Client: How does a nanobody grip a helical surface where greasy side chains lie beside charged ones? Covering the former shields them from water, but burying the latter is costly without a polar partner. My target is a STAS/SEC14 domain-containing protein from Microbulbifer.

The target sequence is: MGFQIRFNSAVRTVSAIFFDRVELADKIASARQVAEKYGHLNPLSILVDVRNADIDMTIEERRQFGAFAAHLPGLSHARIAVLHAADRNANVVINSTAQSEGMHIVEFVSEQAALNWLRSADTSDVPAGH

The starting nanobody is: EVKLVESGGGLVQPGGSLRLSCAASGFTGSILFMGWYRQTPGKQRDLVADILNGGTKNYGDSVKGRFTISRDNTKNTVYLQMNSLKPEDTAVYYCAAFIVARRSGYYWGQGTQVTVSS

Predicted structure:
């Protein structure tokens, strides 16, 4: 199991940090923990950091999780910045599925760009941020 | 039409046992998980237990060690064995499934009453 949930109250941002081997059960557990603990926040800003994660999920499992996340009460209203390694976007199938189901997700390779987007009122969806 | 058909609820004394079952049919796509939620009047539905298509099981804290979820994938059926029942387990128990399809989402059974009372 390789995730940690942090909350920075000064900027009201939840960080879901994934590392090592990450399976479907880990993704579901992390989403449920965020929804339970922080789902009452509106707006809800989440940084999903997968730069150091080995996402060990099949393509079908990635689609299933993306659909699940987009429909989870307490999570589905969130603005989500996904921070991935520059040479590897293991989260792309999850992100595209969740987006097609209505979730507000934008991808980044720069932590600062992701944080700037989460703090802004501007909801522009720019694929593969810097 | 997606259907979740529940059975096994009823009245039981404290310390007793019940076994719930739920079968899913009429869906397209795939089931991510199936399980059970329960609801008491005036409260939100709480997760009791679920089981992912890969076999991973999750339990609510209040039922861990007393309830066991299992499934038969060939029949798209889940079972909830409820042991050491307490009055606070009294609730309407709903079968639930998350189905990934053209319209992904939660699907629910009609609910079955479980009453634990002398």
């Amino acid at each position: 199991m390789g995730f940690q949930i942090r909350f920075n109250s000064a900027v009201r941002t939840v960080s879901a940090i994934f590392f090592d081997r990450v399976e479907l059960a880990d993704k579901i557990a992390s989403a449920r923990q965020v929804a339970e603990k922080y789902g009452h926040l509106n707006p809800l800003s989440i940084l999903v950091d997968v730069r150091n994660a080995d996402i060990d999920m099949t393509i079908e499992e990635r689609r299933q999780f993306g659909a699940f996340a987009a429909h989870l009460p307490g999570l589905s209203h969130a603005r989500i910045a996904v921070l991935h390694a520059a040479d590897r976007n293991a989260n792309v199938v999850i992100n595209s599925t969740a987006q097609s189901e209505g979730m507000h997700i934008v991808e980044f390779v720069s932590e600062q760009a992701a944080l700037n987007w989460l703090r802004s009122a501007d909801t522009s969806d720019v694929p593969a941020g810097h | 039409e997606v259907k979740l058909v529940e059975s096994g609820g009823g009245l039981v004394q404290p310390g007793g046992s019940l076994r719930l079952s739920c079968a899913a049919s009429g869906f397209t796509g795939s089931i991510l998980f199936m399980g059970w939620y329960r609801q008491t009047p005036g409260k939100q539905r709480d997760l009791v237990a679920d089981i992912l298509n890969g076999g991973t099981k999750n339990y609510g804290d209040s039922v861990k060690g007393r309830f066991t979820i299992s499934r038969d994938n060939t029949k798209n059926t889940v079972y909830l064995q409820m042991n050491s029942l307490k009055p606070e387990d009294t609730a309407v128990y709903y079968c639930a499934a998350f189905i990934v399809a053209r319209r992904s989402g939660y699907y629910w059974g009609q609910g079955t009453q479980v009453t634990v009372s002398s």

Consultant: All structures and binding outcomes here are computational estimates, and none is measured. Numbering runs sequentially along each chain, without an antibody scheme. Each candidate carries replacements in the binder and is compared with the parent sequence, meaning the best design so far.

Client: In CDR1, binder Phe33 rests against target Phe68. What does p.Phe33Leu do?

Consultant: Predicted affinity increases greatly, and this becomes the parent sequence. Leu33 still meets target Phe68, so the smaller hydrophobic side chain probably fits the space better.

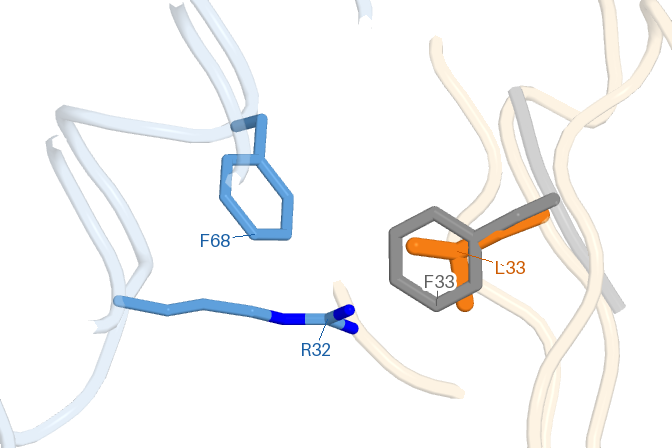
The p.Phe33Leu replacement, with the old side chain gray, the new one orange, and target Arg32 and Phe68 blue. These views use one predicted model apiece and draw its polar contacts as dashes; the description keeps to bonds found in a majority of the models.

Client: Binder Ser30 hydrogen-bonds to target Glu60 and Gln64. What about p.Ser30Arg?

Consultant: Predicted binding is much weaker. Arginine only grazes those partners, and binder Leu33 loses its contact with target Phe68. Despite a charge complementary to glutamate, arginine seems too long to reproduce serine's bonds.

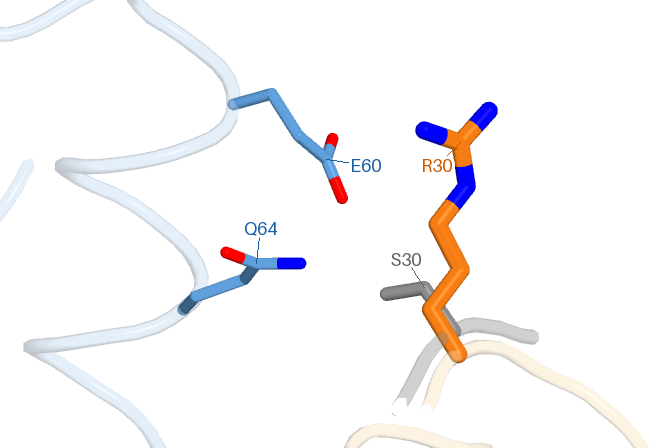
The p.Ser30Arg replacement beside target Glu60 and Gln64.

Client: Binder Gly105, in CDR3, has no lasting target contact. How does p.Gly105Arg fare?

Consultant: Predicted affinity decreases. Arginine finds no steady partner, and the backbone of binder Ser104 loses its hydrogen bond to target His71. Glycine may permit a loop shape that positions its neighbor.

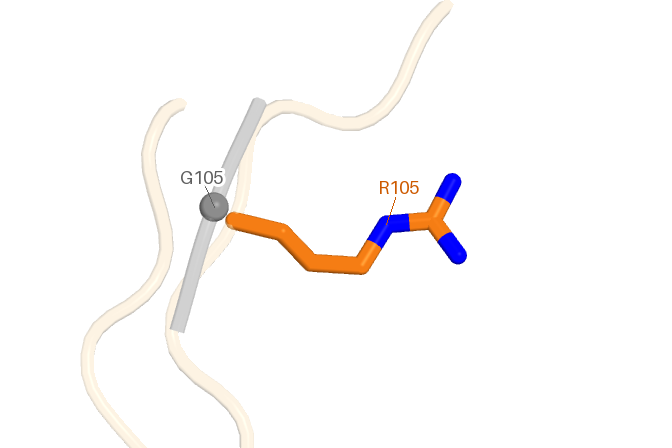
A close view of p.Gly105Arg in the binder.

Client: Binder Phe98 lies against target Ala67, Phe68 and His71. What happens with p.Phe98Trp?

Consultant: Predicted affinity decreases sharply. No reliable bound arrangement emerges, so the new contacts are unknown. Tryptophan's larger ring system may overfill a space that accommodates phenylalanine.

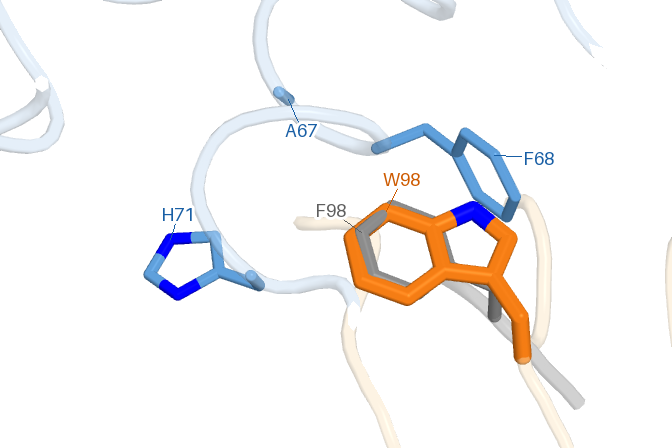
The p.Phe98Trp replacement with target Ala67, Phe68 and His71.

Client: Suppose p.Ile31Gln and p.Ser104Lys come together. Binder Ile31 has no consistent contact, while Ser104 hydrogen-bonds to target Glu101 and, through its backbone, to target His71.

Consultant: The pair makes predicted binding far weaker, and the nanobody's placement is uncertain. Lysine might disrupt serine's short-range bonding, or glutamine might unsettle CDR1, but their effects cannot be separated.

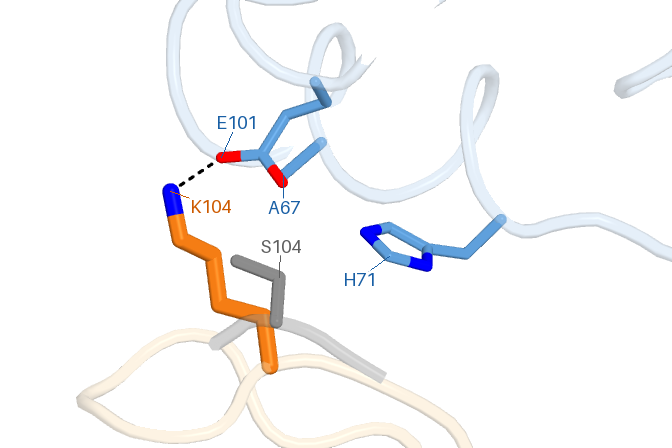
The p.Ser104Lys replacement with target Ala67, His71 and Glu101.

Client: Binder Tyr106 only brushes target Arg32, Phe68, Leu72 and Pro73. What follows from p.Tyr106Asn?

Consultant: Predicted binding is weaker. Asparagine gains a hydrogen bond to the backbone of target His71, but binder Leu33 loses target Phe68, and binder Ser104 loses its bond to target Glu101. The tyrosine ring may support the surrounding interface.

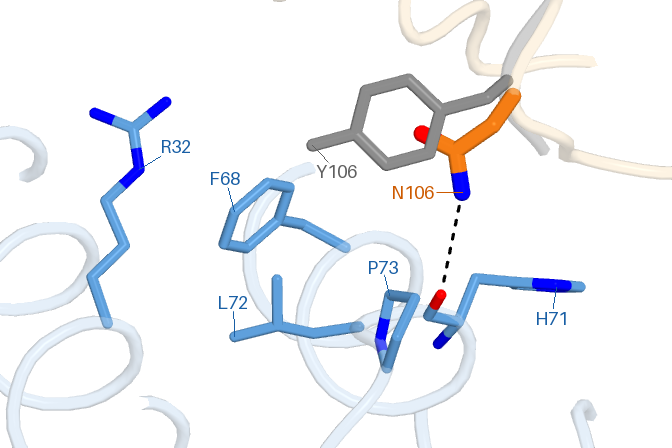
The p.Tyr106Asn replacement among target Arg32, Phe68, His71, Leu72 and Pro73.

Client: What about p.Leu32Asp with p.Ser104Thr? Binder Leu32 sits against target Gln64 and Phe68, and binder Ser104 bonds to target His71 and Glu101.

Consultant: There is a large decrease in predicted affinity, with no dependable model of the complex. Burying a carboxylate beside an aromatic ring is a plausible cost, although threonine's extra methyl group could also contribute.

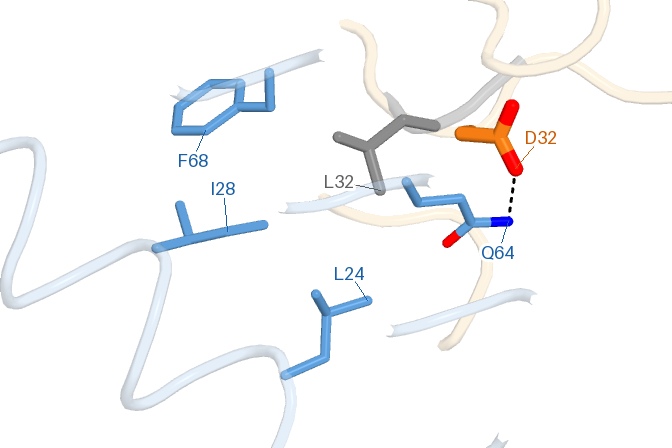
The p.Leu32Asp replacement with target Leu24, Ile28, Gln64 and Phe68.

Client: In CDR2, binder Asp50 forms a salt bridge with target Arg32. How does p.Asp50Gln compare?

Consultant: Predicted binding is much weaker. Glutamine touches target Arg32 without pairing its charge, and the bond from binder Ser104 to target Glu101 disappears. This suggests that a negative charge matters here.

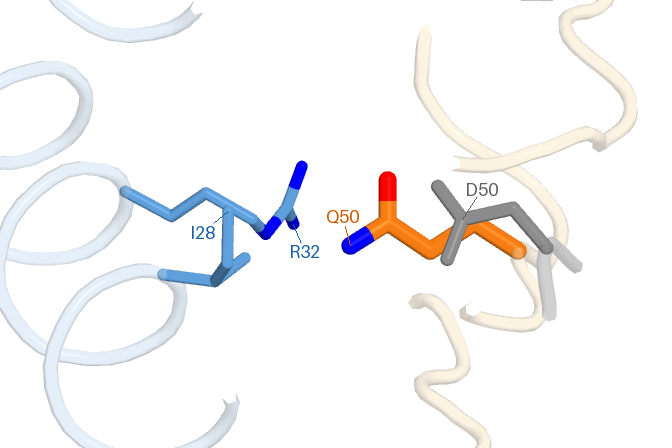
The p.Asp50Gln replacement beside target Ile28 and Arg32.

Client: Binder Asn53 makes no sustained contact with the target. What does p.Asn53Pro bring?

Consultant: Predicted affinity increases, so Pro53 joins Leu33 in the parent sequence. Proline has no sustained contact either, leaving the gain unexplained by contacts. Its ring might restrain CDR2 in a useful shape.

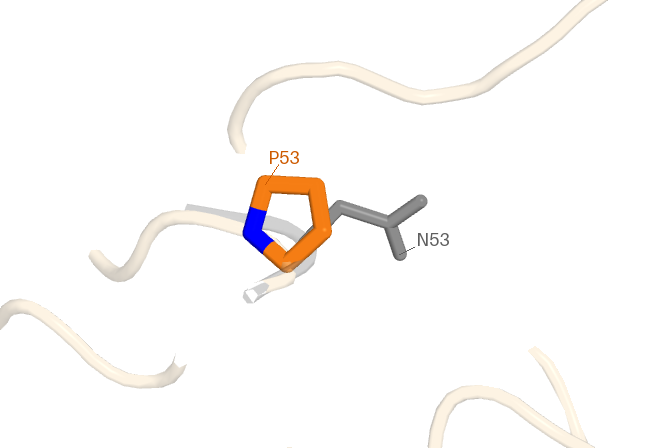
A close view of p.Asn53Pro in the binder.

Client: Binder Leu52 covers target Ala25 and Ile28. And with p.Leu52Lys?

Consultant: Predicted affinity decreases steeply, and the binder cannot be placed with confidence. Those nonpolar target residues probably offer nothing to compensate for stripping water from lysine's charge.

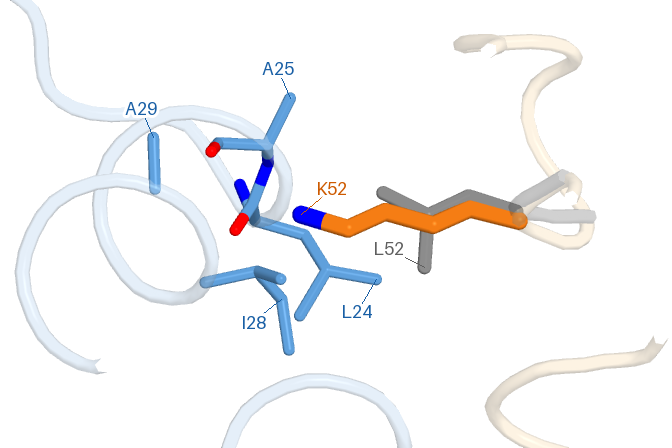
The p.Leu52Lys candidate overlaid on the parent's pose, with target Leu24, Ala25, Ile28 and Ala29.

Client: Binder Asn58 has only a glancing contact with target Arg32. What is the effect of p.Asn58Leu?

Consultant: Predicted binding is far weaker. Leucine likewise just skims that arginine. Binder Tyr106 gains a hydrogen bond to target Arg32 and packing against target Phe68, while binder Ser104 loses its bond to target Glu101. These mixed shifts do not explain so large a drop.

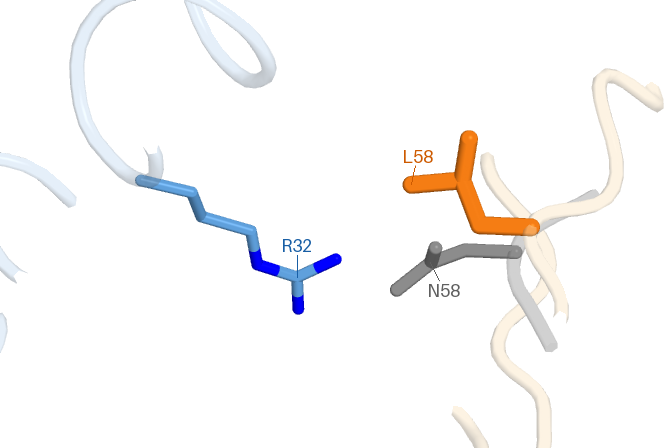
The p.Asn58Leu replacement near target Arg32.

Client: Binder Leu33 contacts target Phe68. With Pro53 present, what does the reversal p.Leu33Phe do?

Consultant: Predicted affinity decreases greatly. Phenylalanine reaches both target Arg32 and Phe68, but binder Thr56 loses contact with target Ala25. The bulkier ring may keep CDR2 from settling against the target.

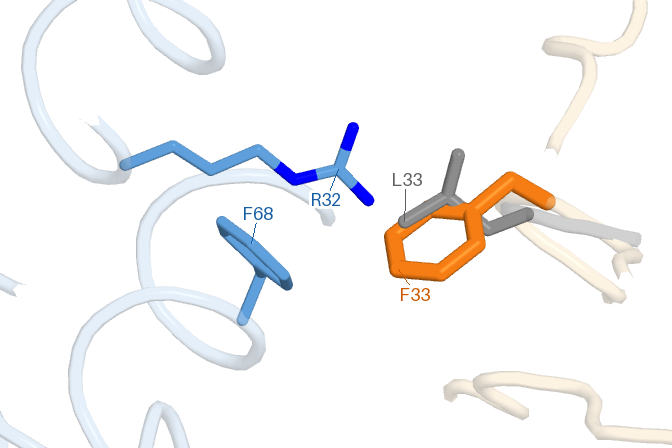
The p.Leu33Phe replacement with target Arg32 and Phe68.

Client: Binder Ile31 now lightly touches target Gln64. How about p.Ile31Ala?

Consultant: This candidate's predicted binding is weaker. Alanine has no persistent contact, and binder Ser104 loses its bond to target Glu101. Isoleucine's bulk may help indirectly by supporting the loops.

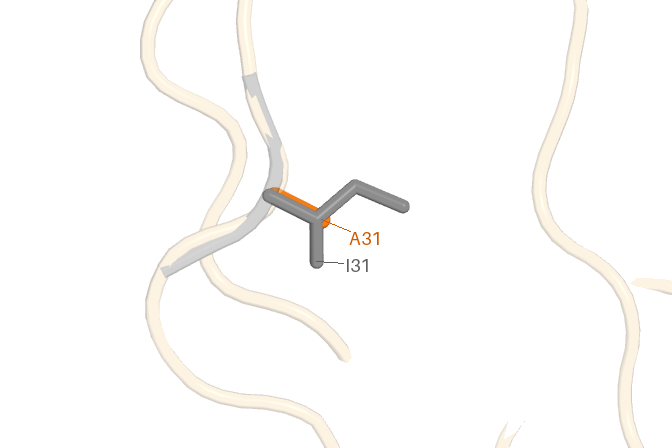
A close view of p.Ile31Ala in the binder.

Client: Consider p.Leu32Ser with p.Leu52Asn. Binder Leu32 meets target Gln64 and Phe68, and binder Leu52 meets target Ala25 and Ile28.

Consultant: Predicted binding becomes much weaker, with no trustworthy bound orientation. Both replacements put polar groups against largely nonpolar surface, which probably sacrifices hydrophobic burial. Their individual shares are unknown.

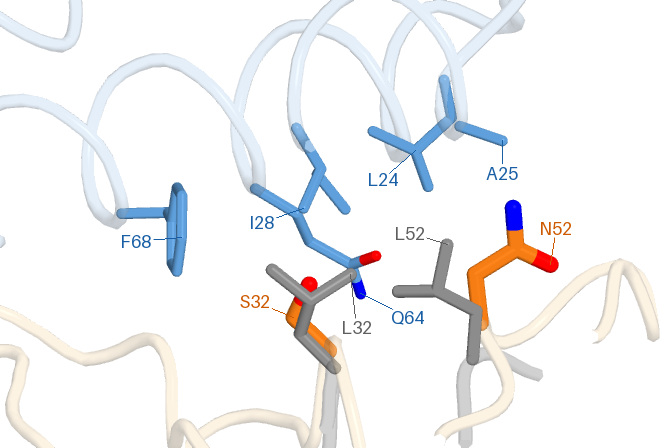
The p.Leu32Ser and p.Leu52Asn replacements with target Leu24, Ala25, Ile28, Gln64 and Phe68.

Client: What of p.Asn58Phe with p.Ala101Gly? Binder Asn58 grazes target Arg32, and binder Ala101 grazes target Glu101.

Consultant: Predicted binding is stronger, and both enter the parent sequence. Binder Phe58 lies against target Ala25 and Ile28, while Gly101 has no stable contact. Binder Leu33, Leu52 and Ser104 gain packing against target Ile28, Leu24 and His71, respectively, although Ser104 loses its bond to target Glu101. The ring may reach a nonpolar patch that asparagine and leucine miss, but glycine could also help CDR3 adjust, so the credit stays with the pair.

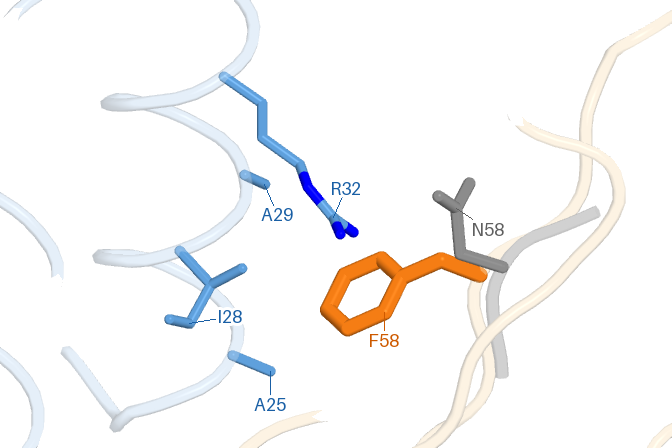
The p.Asn58Phe replacement with target Ala25, Ile28, Ala29 and Arg32.

Client: With binder Phe58 against target Ala25 and Ile28, what does p.Phe58Asp do?

Consultant: Predicted affinity decreases. Aspartate forms a salt bridge with target Arg32, but the ring's packing is gone, and binder Leu33 loses target Ile28. At this position, nonpolar coverage appears to be worth more than another charge pair.

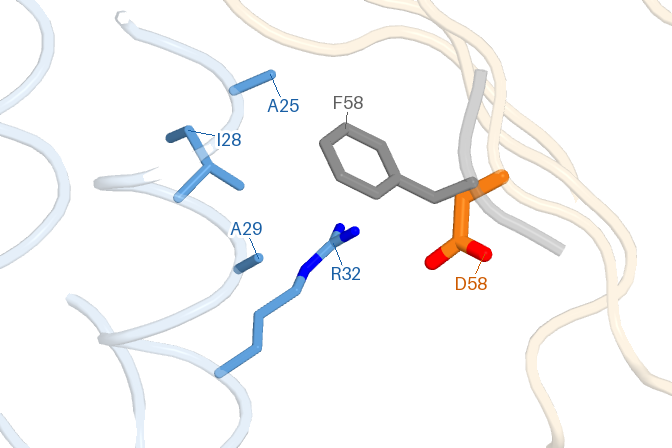
The p.Phe58Asp replacement with target Ala25, Ile28, Ala29 and Arg32.

Client: Binder Leu33 nestles against target Ile28 and Phe68. How does p.Leu33Ser fare?

Consultant: Predicted binding is far weaker. Serine gives up both contacts and scarcely reaches target Arg32, while binder Ser104 loses its packing with target His71. Taken with the phenylalanine results, this suggests a space suited to a medium-sized hydrophobic side chain.

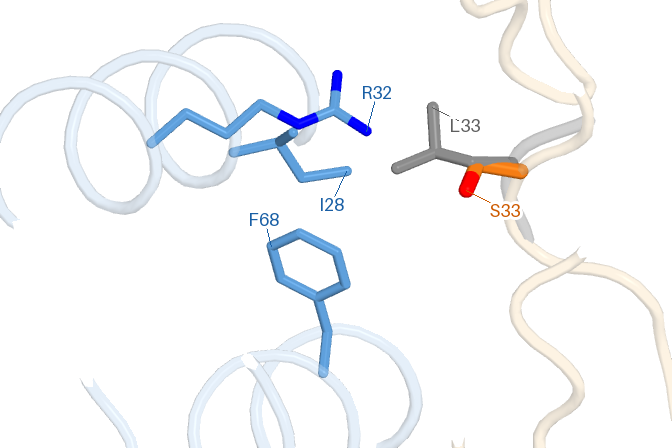
The p.Leu33Ser replacement with target Ile28, Arg32 and Phe68.

Client: Which candidate ranks highest overall?

Consultant: The one carrying p.Phe33Leu, p.Asn53Pro, p.Asn58Phe and p.Ala101Gly. Its predicted binding is much stronger than the starting nanobody's, and its interface is modelled with confidence.

Its sequence is: EVKLVESGGGLVQPGGSLRLSCAASGFTGSILLMGWYRQTPGKQRDLVADILPGGTKFYGDSVKGRFTISRDNTKNTVYLQMNSLKPEDTAVYYCAAFIVGRRSGYYWGQGTQVTVSS

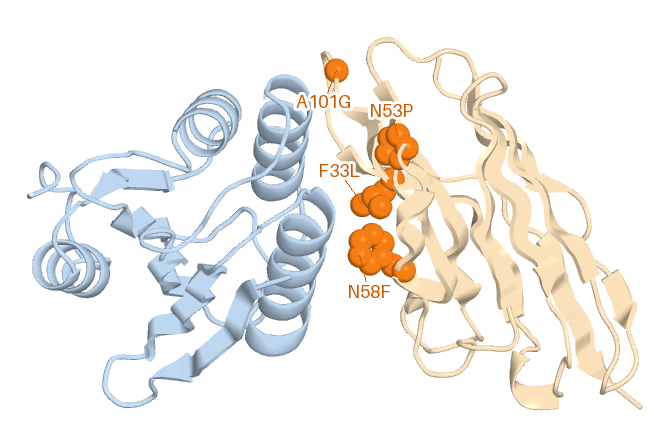
The whole final complex, with the target pale blue, the binder pale orange, and side chains differing from the start as orange spheres.

Client: So what does this target want from a binder?

Consultant: The predictions favor closely fitted hydrophobic side chains across neighboring helices. Binder Leu32, Phe98 and Val100 cover the region of target Gln64, Ala67, Phe68 and His71. Binder Leu52, Thr56 and Phe58 cover the patch of target Leu24, Ala25 and Ile28, and binder Leu33 bridges the two areas.

They also favor specific polar partners: a short hydrogen-bonding side chain at binder position 30 for target Gln64, and aspartate at binder position 50 for target Arg32, which also bonds to binder Tyr106. Binder Ser104 rests against target His71, and its bond to target Glu101 appears dispensable, since the best design lacks it. Binder Ile31, Pro53 and Gly105 are preferred over the alternatives tried, perhaps for loop shape.

The predictions argue against extra bulk at binder positions 30, 33 and 98, and against polar or charged side chains at 33 and 52, and probably 32. At binder position 58, neither leucine's greasiness nor aspartate's salt bridge is enough, and the favored design has an aromatic ring that reaches the nonpolar patch.